# An antibody meets ParE, change by change

Let us begin with a lysine. It projects from a helix of our target, the plasmid stabilization system protein ParE from an unclassified Flavobacterium, and our starting antibody surrounds its positive charge with acidic side chains.

Here is the target: MEKNLKVVWTDTAKNHLKTIFNYYKEKSIQGANNIKSEILGTTKNIHFREQYQRDEIEPEYRRIIVRDYKILYFVKDEVIYISKIFSTKRNL

And here is the starting antibody Fv: VH: QVQLVQSGAEVKKPGASVKLSCKASGFTLRSSDISWVRQAPGQGLEWMGEIFPKRGKTNYAQKFQGRVTITADTSTSTAYMELSSLRSEDTAVYYCARENFLFSSGSSGVQALVLDSWGQGTLVTVSS VL: DIQMTQSPSSLSASVGDKVTITCHASQGISDNLAWYQQKPGKAPKPLIYAASNLQSGVPSRFSGGGSGADYTLTISSLQPEDFATYYCQQYYDDPLTFGQGTKVEIK

The structures and binding effects we discuss, however believable, are computed and not measured. Antibody residues carry H: for the heavy chain or L: for the light chain, and ParE residues have no prefix. Numbering runs sequentially along each chain.

Our lysine is K25, and its salt-bridge partners are H:D33, H:E50 and H:E99. Next door, CDR-H2 meets E26. The long CDR-H3 loop covers a surface that includes W9, L17, F21 and L40, while the light chain touches I29, Q30, N33 and K36. Each variant is built from the best design so far, which we call the reference, and is compared with it.

## 1. L:Y91->G

We start in CDR-L3, where L:Y91 hydrogen-bonds to N33 through its backbone. Replacing it with glycine is predicted to diminish binding sharply, and the antibody can no longer be placed reliably on ParE. Glycine has the backbone atoms for that bond, so the ring probably matters by supporting the loop's shape. We keep the starting design.

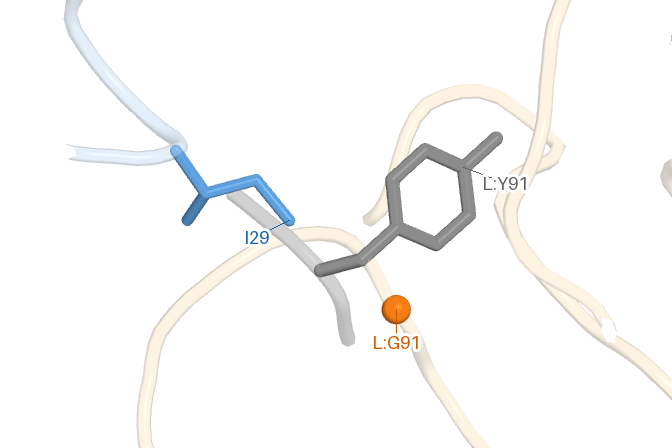
L:Y91->G near I29, with the old side chain in gray, the new residue in orange and the target in blue. Dashes in these pictures mark polar contacts in a single prediction; the text goes by what most predictions agree on, which may be fewer bonds.

## 2. H:Q111->P

In CDR-H3, H:Q111 rests against K36 and L40. Proline here is predicted to boost binding, and this variant becomes the reference. The new residue touches the same partners, so contacts alone do not explain the gain. Its ring restricts the backbone and may hold this long loop in a suitable shape.

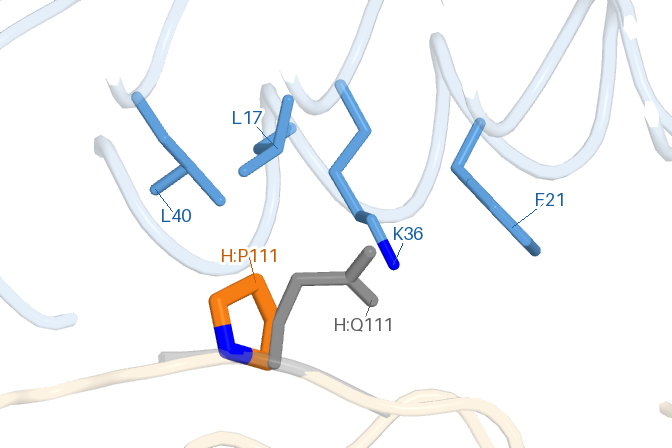
H:Q111->P with L17, F21, K36 and L40.

## 3. H:F103->S

H:F103, in the same loop, lies against W9, K14 and L17. The change to serine is predicted to diminish binding greatly, so the phenylalanine stays. No dependable arrangement of the complex emerges. A tryptophan, a leucine and the carbon stem of a lysine make a greasy patch, which a small polar residue presumably cannot cover.

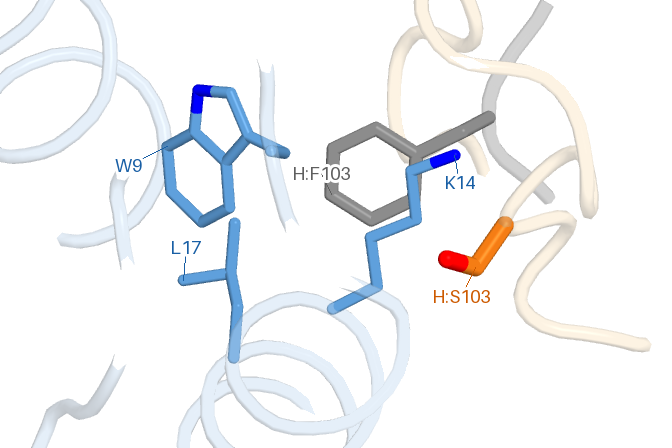
H:F103->S beside W9, K14 and L17.

## 4. H:S107->E and L:Y91->W

Now we have a pair. H:S107 in CDR-H3 has no lasting contact with ParE, and L:Y91 has its backbone bond to N33. Together, glutamate and tryptophan are predicted to boost binding, and both enter the reference.

H:E107 lies along K6 and forms a salt bridge with it, while L:W91 keeps the bond to N33. Elsewhere, L:Y92 lets go of Q30, and H:P111 loses its packing against K36. The new charge pair could help, as could a larger ring bracing CDR-L3, but this variant cannot separate them.

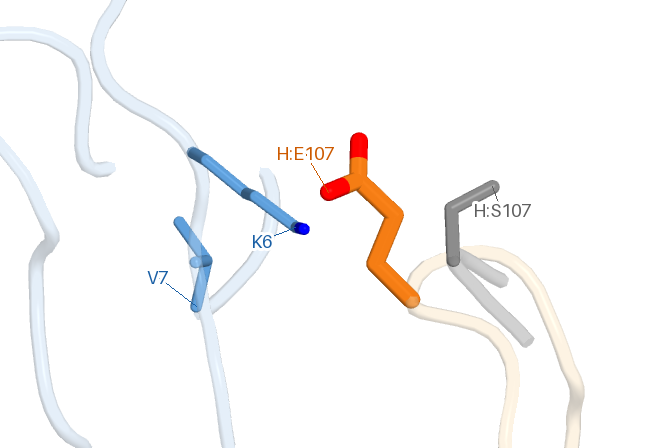
H:S107->E with K6 and V7.

## 5. L:N32->D and L:W91->Y

L:N32 in CDR-L1, which hydrogen-bonds to K36, becomes aspartate, and L:W91, with its backbone bond to N33, returns to tyrosine. The combination is predicted to diminish binding, and we set it aside.

Yet the contacts look reasonable. L:D32 forms a salt bridge with K36, the N33 bond survives, and L:D94 reaches I29. However, H:F101 loses touch with K36, and H:P111 trades its backbone bond to that lysine for packing. This reshuffling may be the cost, and either change could cause it.

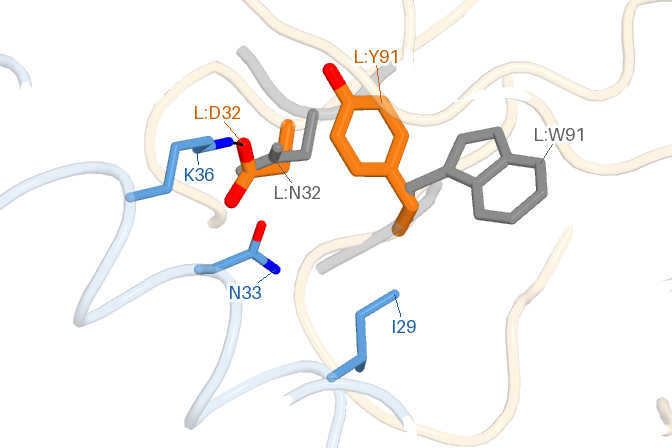
L:N32->D and L:W91->Y among I29, N33 and K36.

## 6. H:A112->G and L:W91->Y

Here the same return to tyrosine beside N33 comes with glycine in place of H:A112, a CDR-H3 residue that only grazes K36. Predicted binding is about the same, so the reference stands.

The glycine makes no persistent contact, and the N33 bond remains. H:P111 gains packing against K36, while H:R55 loses it against E26 and H:L113 against F21. Both changes might be neutral, or they might cancel.

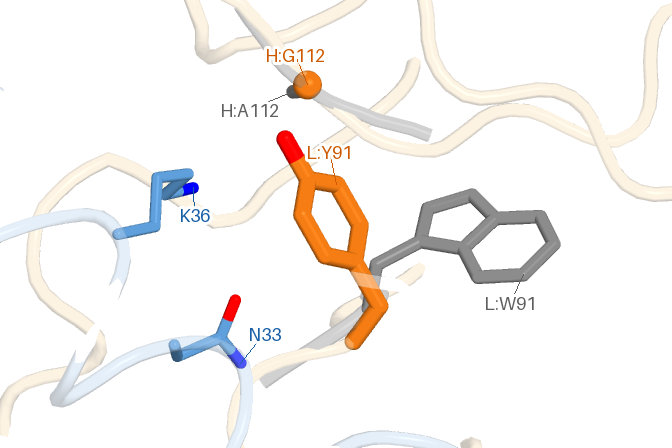
H:A112->G and L:W91->Y with N33 and K36.

## 7. L:N32->D

Next, L:N32, the hydrogen-bond partner of K36, becomes aspartate on its own. This is predicted to leave binding essentially unchanged, and we keep asparagine. The salt bridge forms again, but the cost of stripping water from a charged group may offset it. The loss in variant 5 therefore seems to involve giving up the tryptophan, alone or in combination with the aspartate.

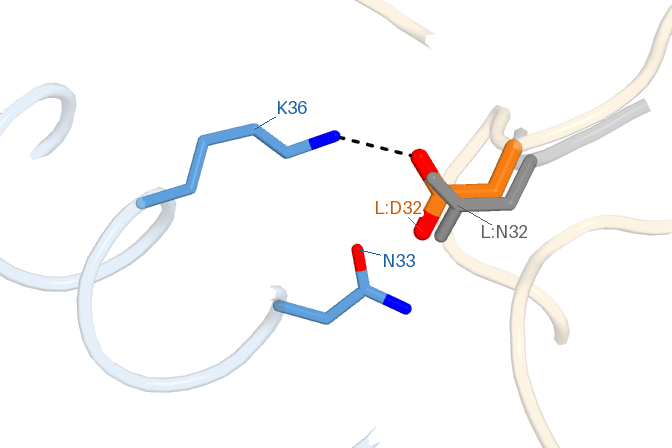
L:N32->D near N33 and K36.

## 8. H:F103->N

We return to H:F103 and its patch of W9, K14 and L17. Asparagine is predicted to diminish binding and is not carried forward. Of those partners it retains only K14, and new contacts from L:W91 and L:D94 to I29 do not make up the difference. As with serine, the likely problem is hydrophobic surface left uncovered.

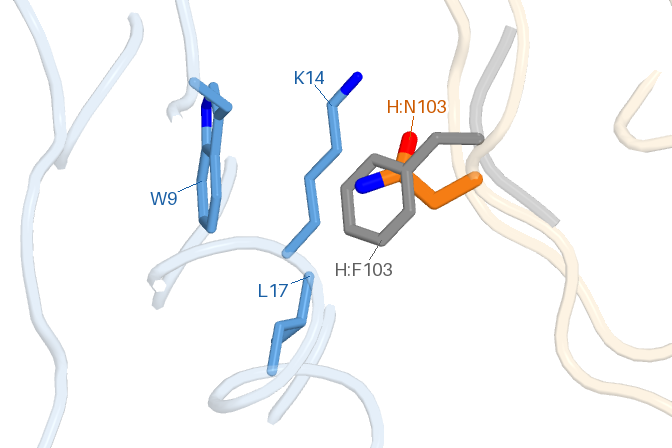
H:F103->N beside W9, K14 and L17.

## 9. H:F52->N

What about the same substitution in CDR-H2, where H:F52 leans on E26? Predicted binding hardly moves, and the reference is retained. The asparagine only brushes E26, so the ring's contact apparently adds little. A phenylalanine beside a charged glutamate probably has less to offer than one on a hydrophobic patch.

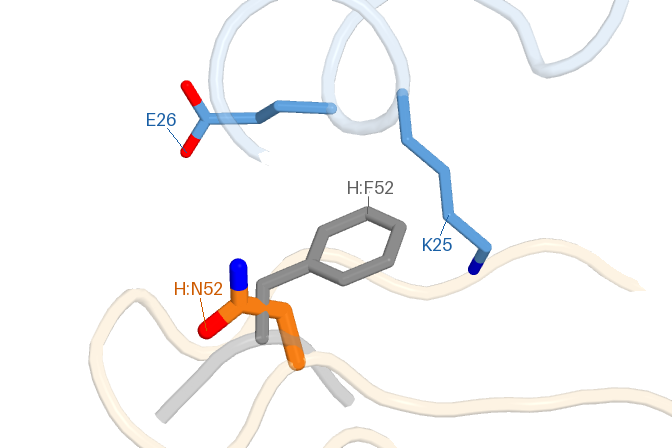
H:F52->N next to K25 and E26.

## 10. H:R55->H and H:V110->E

H:R55 in CDR-H2 lies against E26 and forms a salt bridge with it, while H:V110 in CDR-H3 skims L40 and K44. With histidine and glutamate in their places, binding is predicted to stay level, and neither is adopted.

The histidine still touches E26, now with a hydrogen bond. The glutamate settles against L40 and pairs with the charge of K44. A salt bridge gained may balance one lost, or both may matter little.

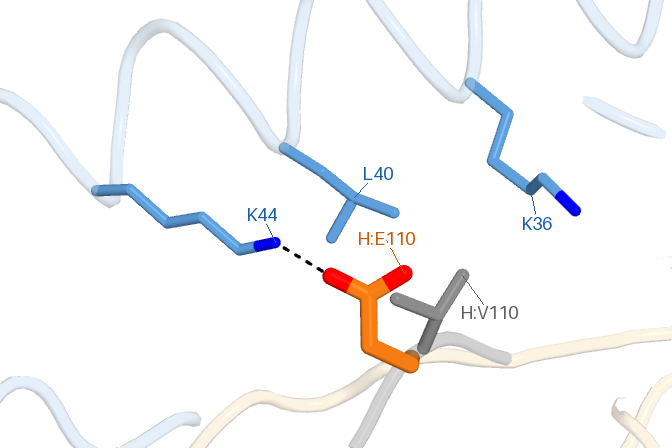
H:V110->E with K36, L40 and K44.

## 11. L:Y92->K

In the reference, L:Y92 in CDR-L3 meets N33 through a backbone hydrogen bond. Lysine makes no appreciable difference to predicted binding, so tyrosine stays. The bond persists, which suggests that this position contributes mainly through its main chain.

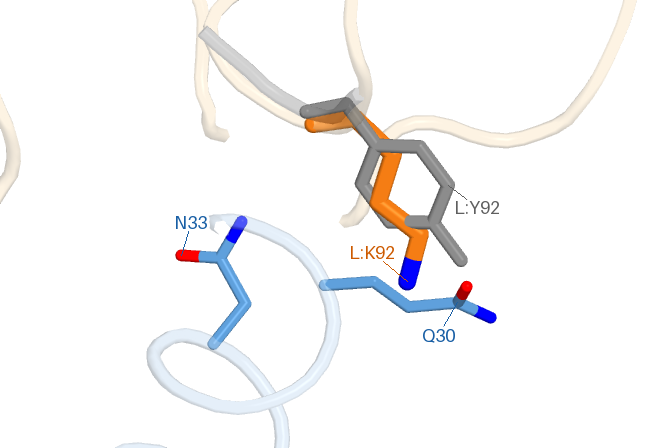
L:Y92->K near Q30 and N33.

## 12. H:A112->G

Now H:A112, in glancing contact with K36, becomes glycine with L:W91 left in place. This change is predicted to boost binding and gives us a new reference.

The glycine itself scarcely reaches K36. Further along the loop, though, H:S104 gains a backbone hydrogen bond to K14, while in CDR-H2 H:R55 loses its packing against E26. Glycine's backbone freedom may let CDR-H3 settle more comfortably. Variant 6 now looks like a cancellation, another hint that tryptophan suits L:91 better than tyrosine does.

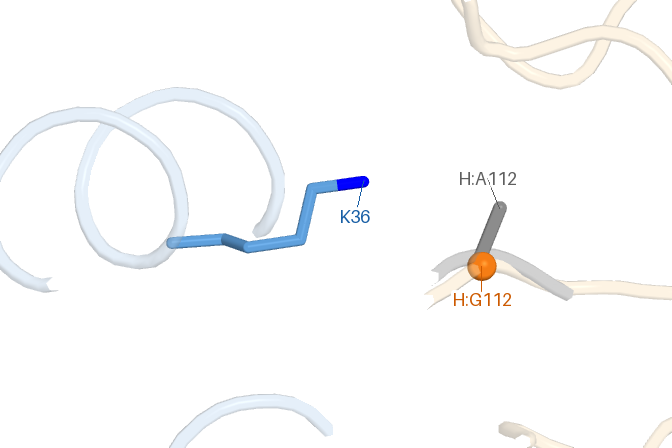
H:A112->G beside K36.

## 13. H:R55->Y

H:R55 still has its salt bridge to E26 when tyrosine replaces it. Binding is predicted to hold steady, and we keep arginine. The tyrosine rests against E26, and H:K57 switches from bonding with that residue's backbone to pairing with its charge. The neighbouring lysine plausibly covers for the missing arginine.

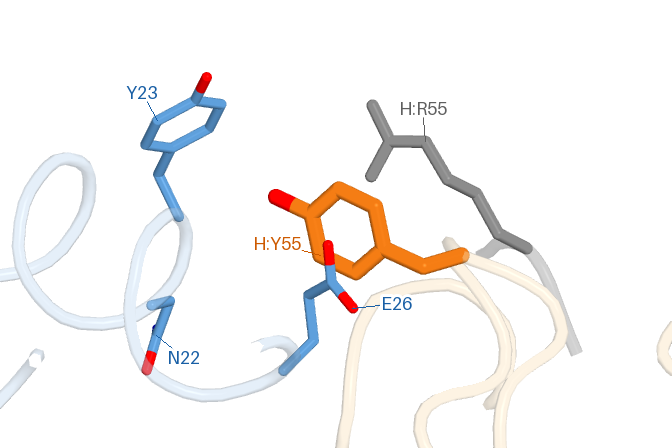
H:R55->Y with N22, Y23 and E26.

## 14. H:P111->V

H:P111 sits against L40 and hydrogen-bonds to K36 through its backbone. Putting valine here is predicted to diminish binding, so proline remains.

Valine touches K36 but gives up both of those interactions. Hydrogen bonds also disappear between H:N100 and K18, H:S104 and K14, and L:D93 and Q30, although L:W91 and L:L96 gain contact with I29. Such scattered effects, together with proline's earlier advantage over glutamine, suggest that its ring organizes the whole loop.

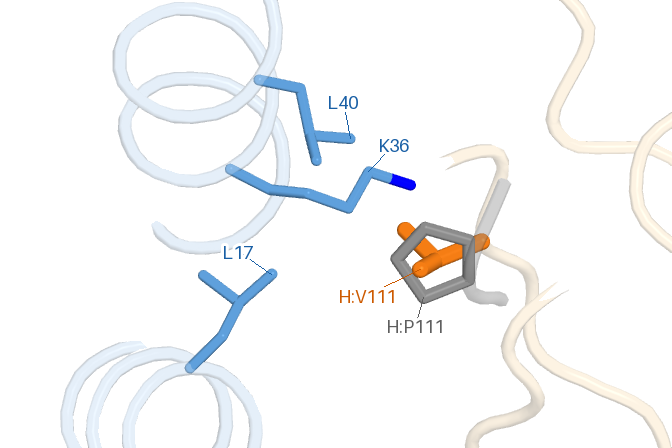
H:P111->V among L17, K36 and L40.

## 15. L:D93->S

L:D93 in CDR-L3 touches Q30 and hydrogen-bonds to it. With serine, predicted binding is much as before, and the reference is unchanged. The serine makes only faint contact with I29 and Q30, but L:Y92 takes over the packing and hydrogen bonding to Q30, which probably compensates.

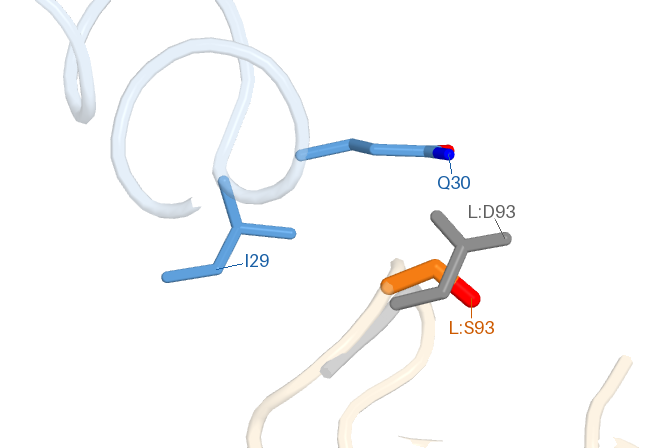
L:D93->S near I29 and Q30.

## 16. H:F101->L and H:F103->Q

In CDR-H3, H:F101 contacts L17, K18, F21 and K36, and H:F103 covers W9, K14 and L17. Replacing them with leucine and glutamine is predicted to diminish binding severely, and both rings stay.

Leucine keeps only K18 and F21, and glutamine only K14, so neither reaches W9 or L17. The hydrogen bonds from H:S104 to K14 and from L:D93 to Q30 go too. Lost hydrophobic contact is the likely cause, though we cannot divide the blame between the changes.

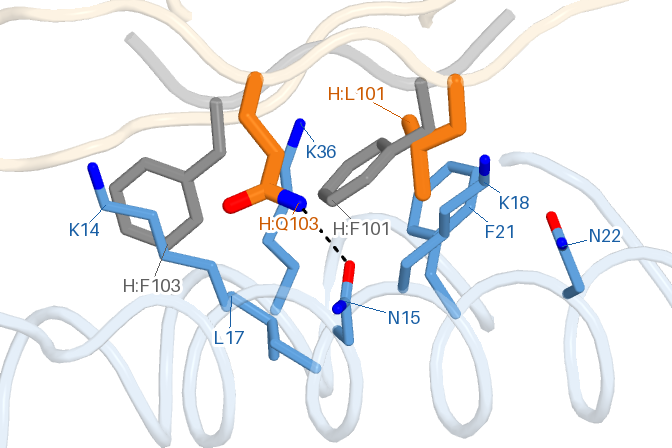
H:F101->L and H:F103->Q with target residues including K14, L17, K18, F21 and K36.

## What ParE asks of a binder

The best design overall is variant 12, which carries H:S107->E, H:Q111->P, H:A112->G and L:Y91->W. Together these changes are predicted to boost binding greatly over the start, and the interface is modelled with confidence.

Here is its sequence: VH: QVQLVQSGAEVKKPGASVKLSCKASGFTLRSSDISWVRQAPGQGLEWMGEIFPKRGKTNYAQKFQGRVTITADTSTSTAYMELSSLRSEDTAVYYCARENFLFSSGESGVPGLVLDSWGQGTLVTVSS VL: DIQMTQSPSSLSASVGDKVTITCHASQGISDNLAWYQQKPGKAPKPLIYAASNLQSGVPSRFSGGGSGADYTLTISSLQPEDFATYYCQQWYDDPLTFGQGTKVEIK

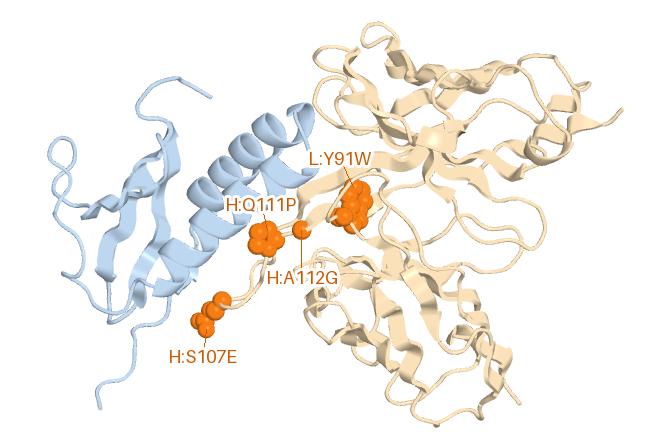
The whole final complex, with ParE in pale blue, the antibody in pale orange and the side chains that differ from the start as orange spheres.

So what should we take away? The predictions favor large hydrophobic rings at H:101 and H:103, covering W9, L17 and F21, with the more direct evidence at H:103. They also favor proline at H:111 followed by glycine at H:112, probably for the shape these give the loop. At L:91 they favor a bulky aromatic, with tryptophan apparently ahead of tyrosine, even though the bond to N33 comes from the backbone.

Around this core, the favored design offers acids to ParE's lysines. H:D33, H:E50 and H:E99 surround K25, although no variant tests them, and H:E107 pairs with K6, although its effect is never isolated. An extra salt bridge is no guarantee of a predicted gain, as L:N32->D shows. Positions H:52, H:55, L:92 and L:93 tolerate the substitutions tried, sometimes with a neighbour stepping in.

What the predictions discourage is putting a polar residue on the hydrophobic patch, removing the side chain at L:91, or giving up the proline in CDR-H3.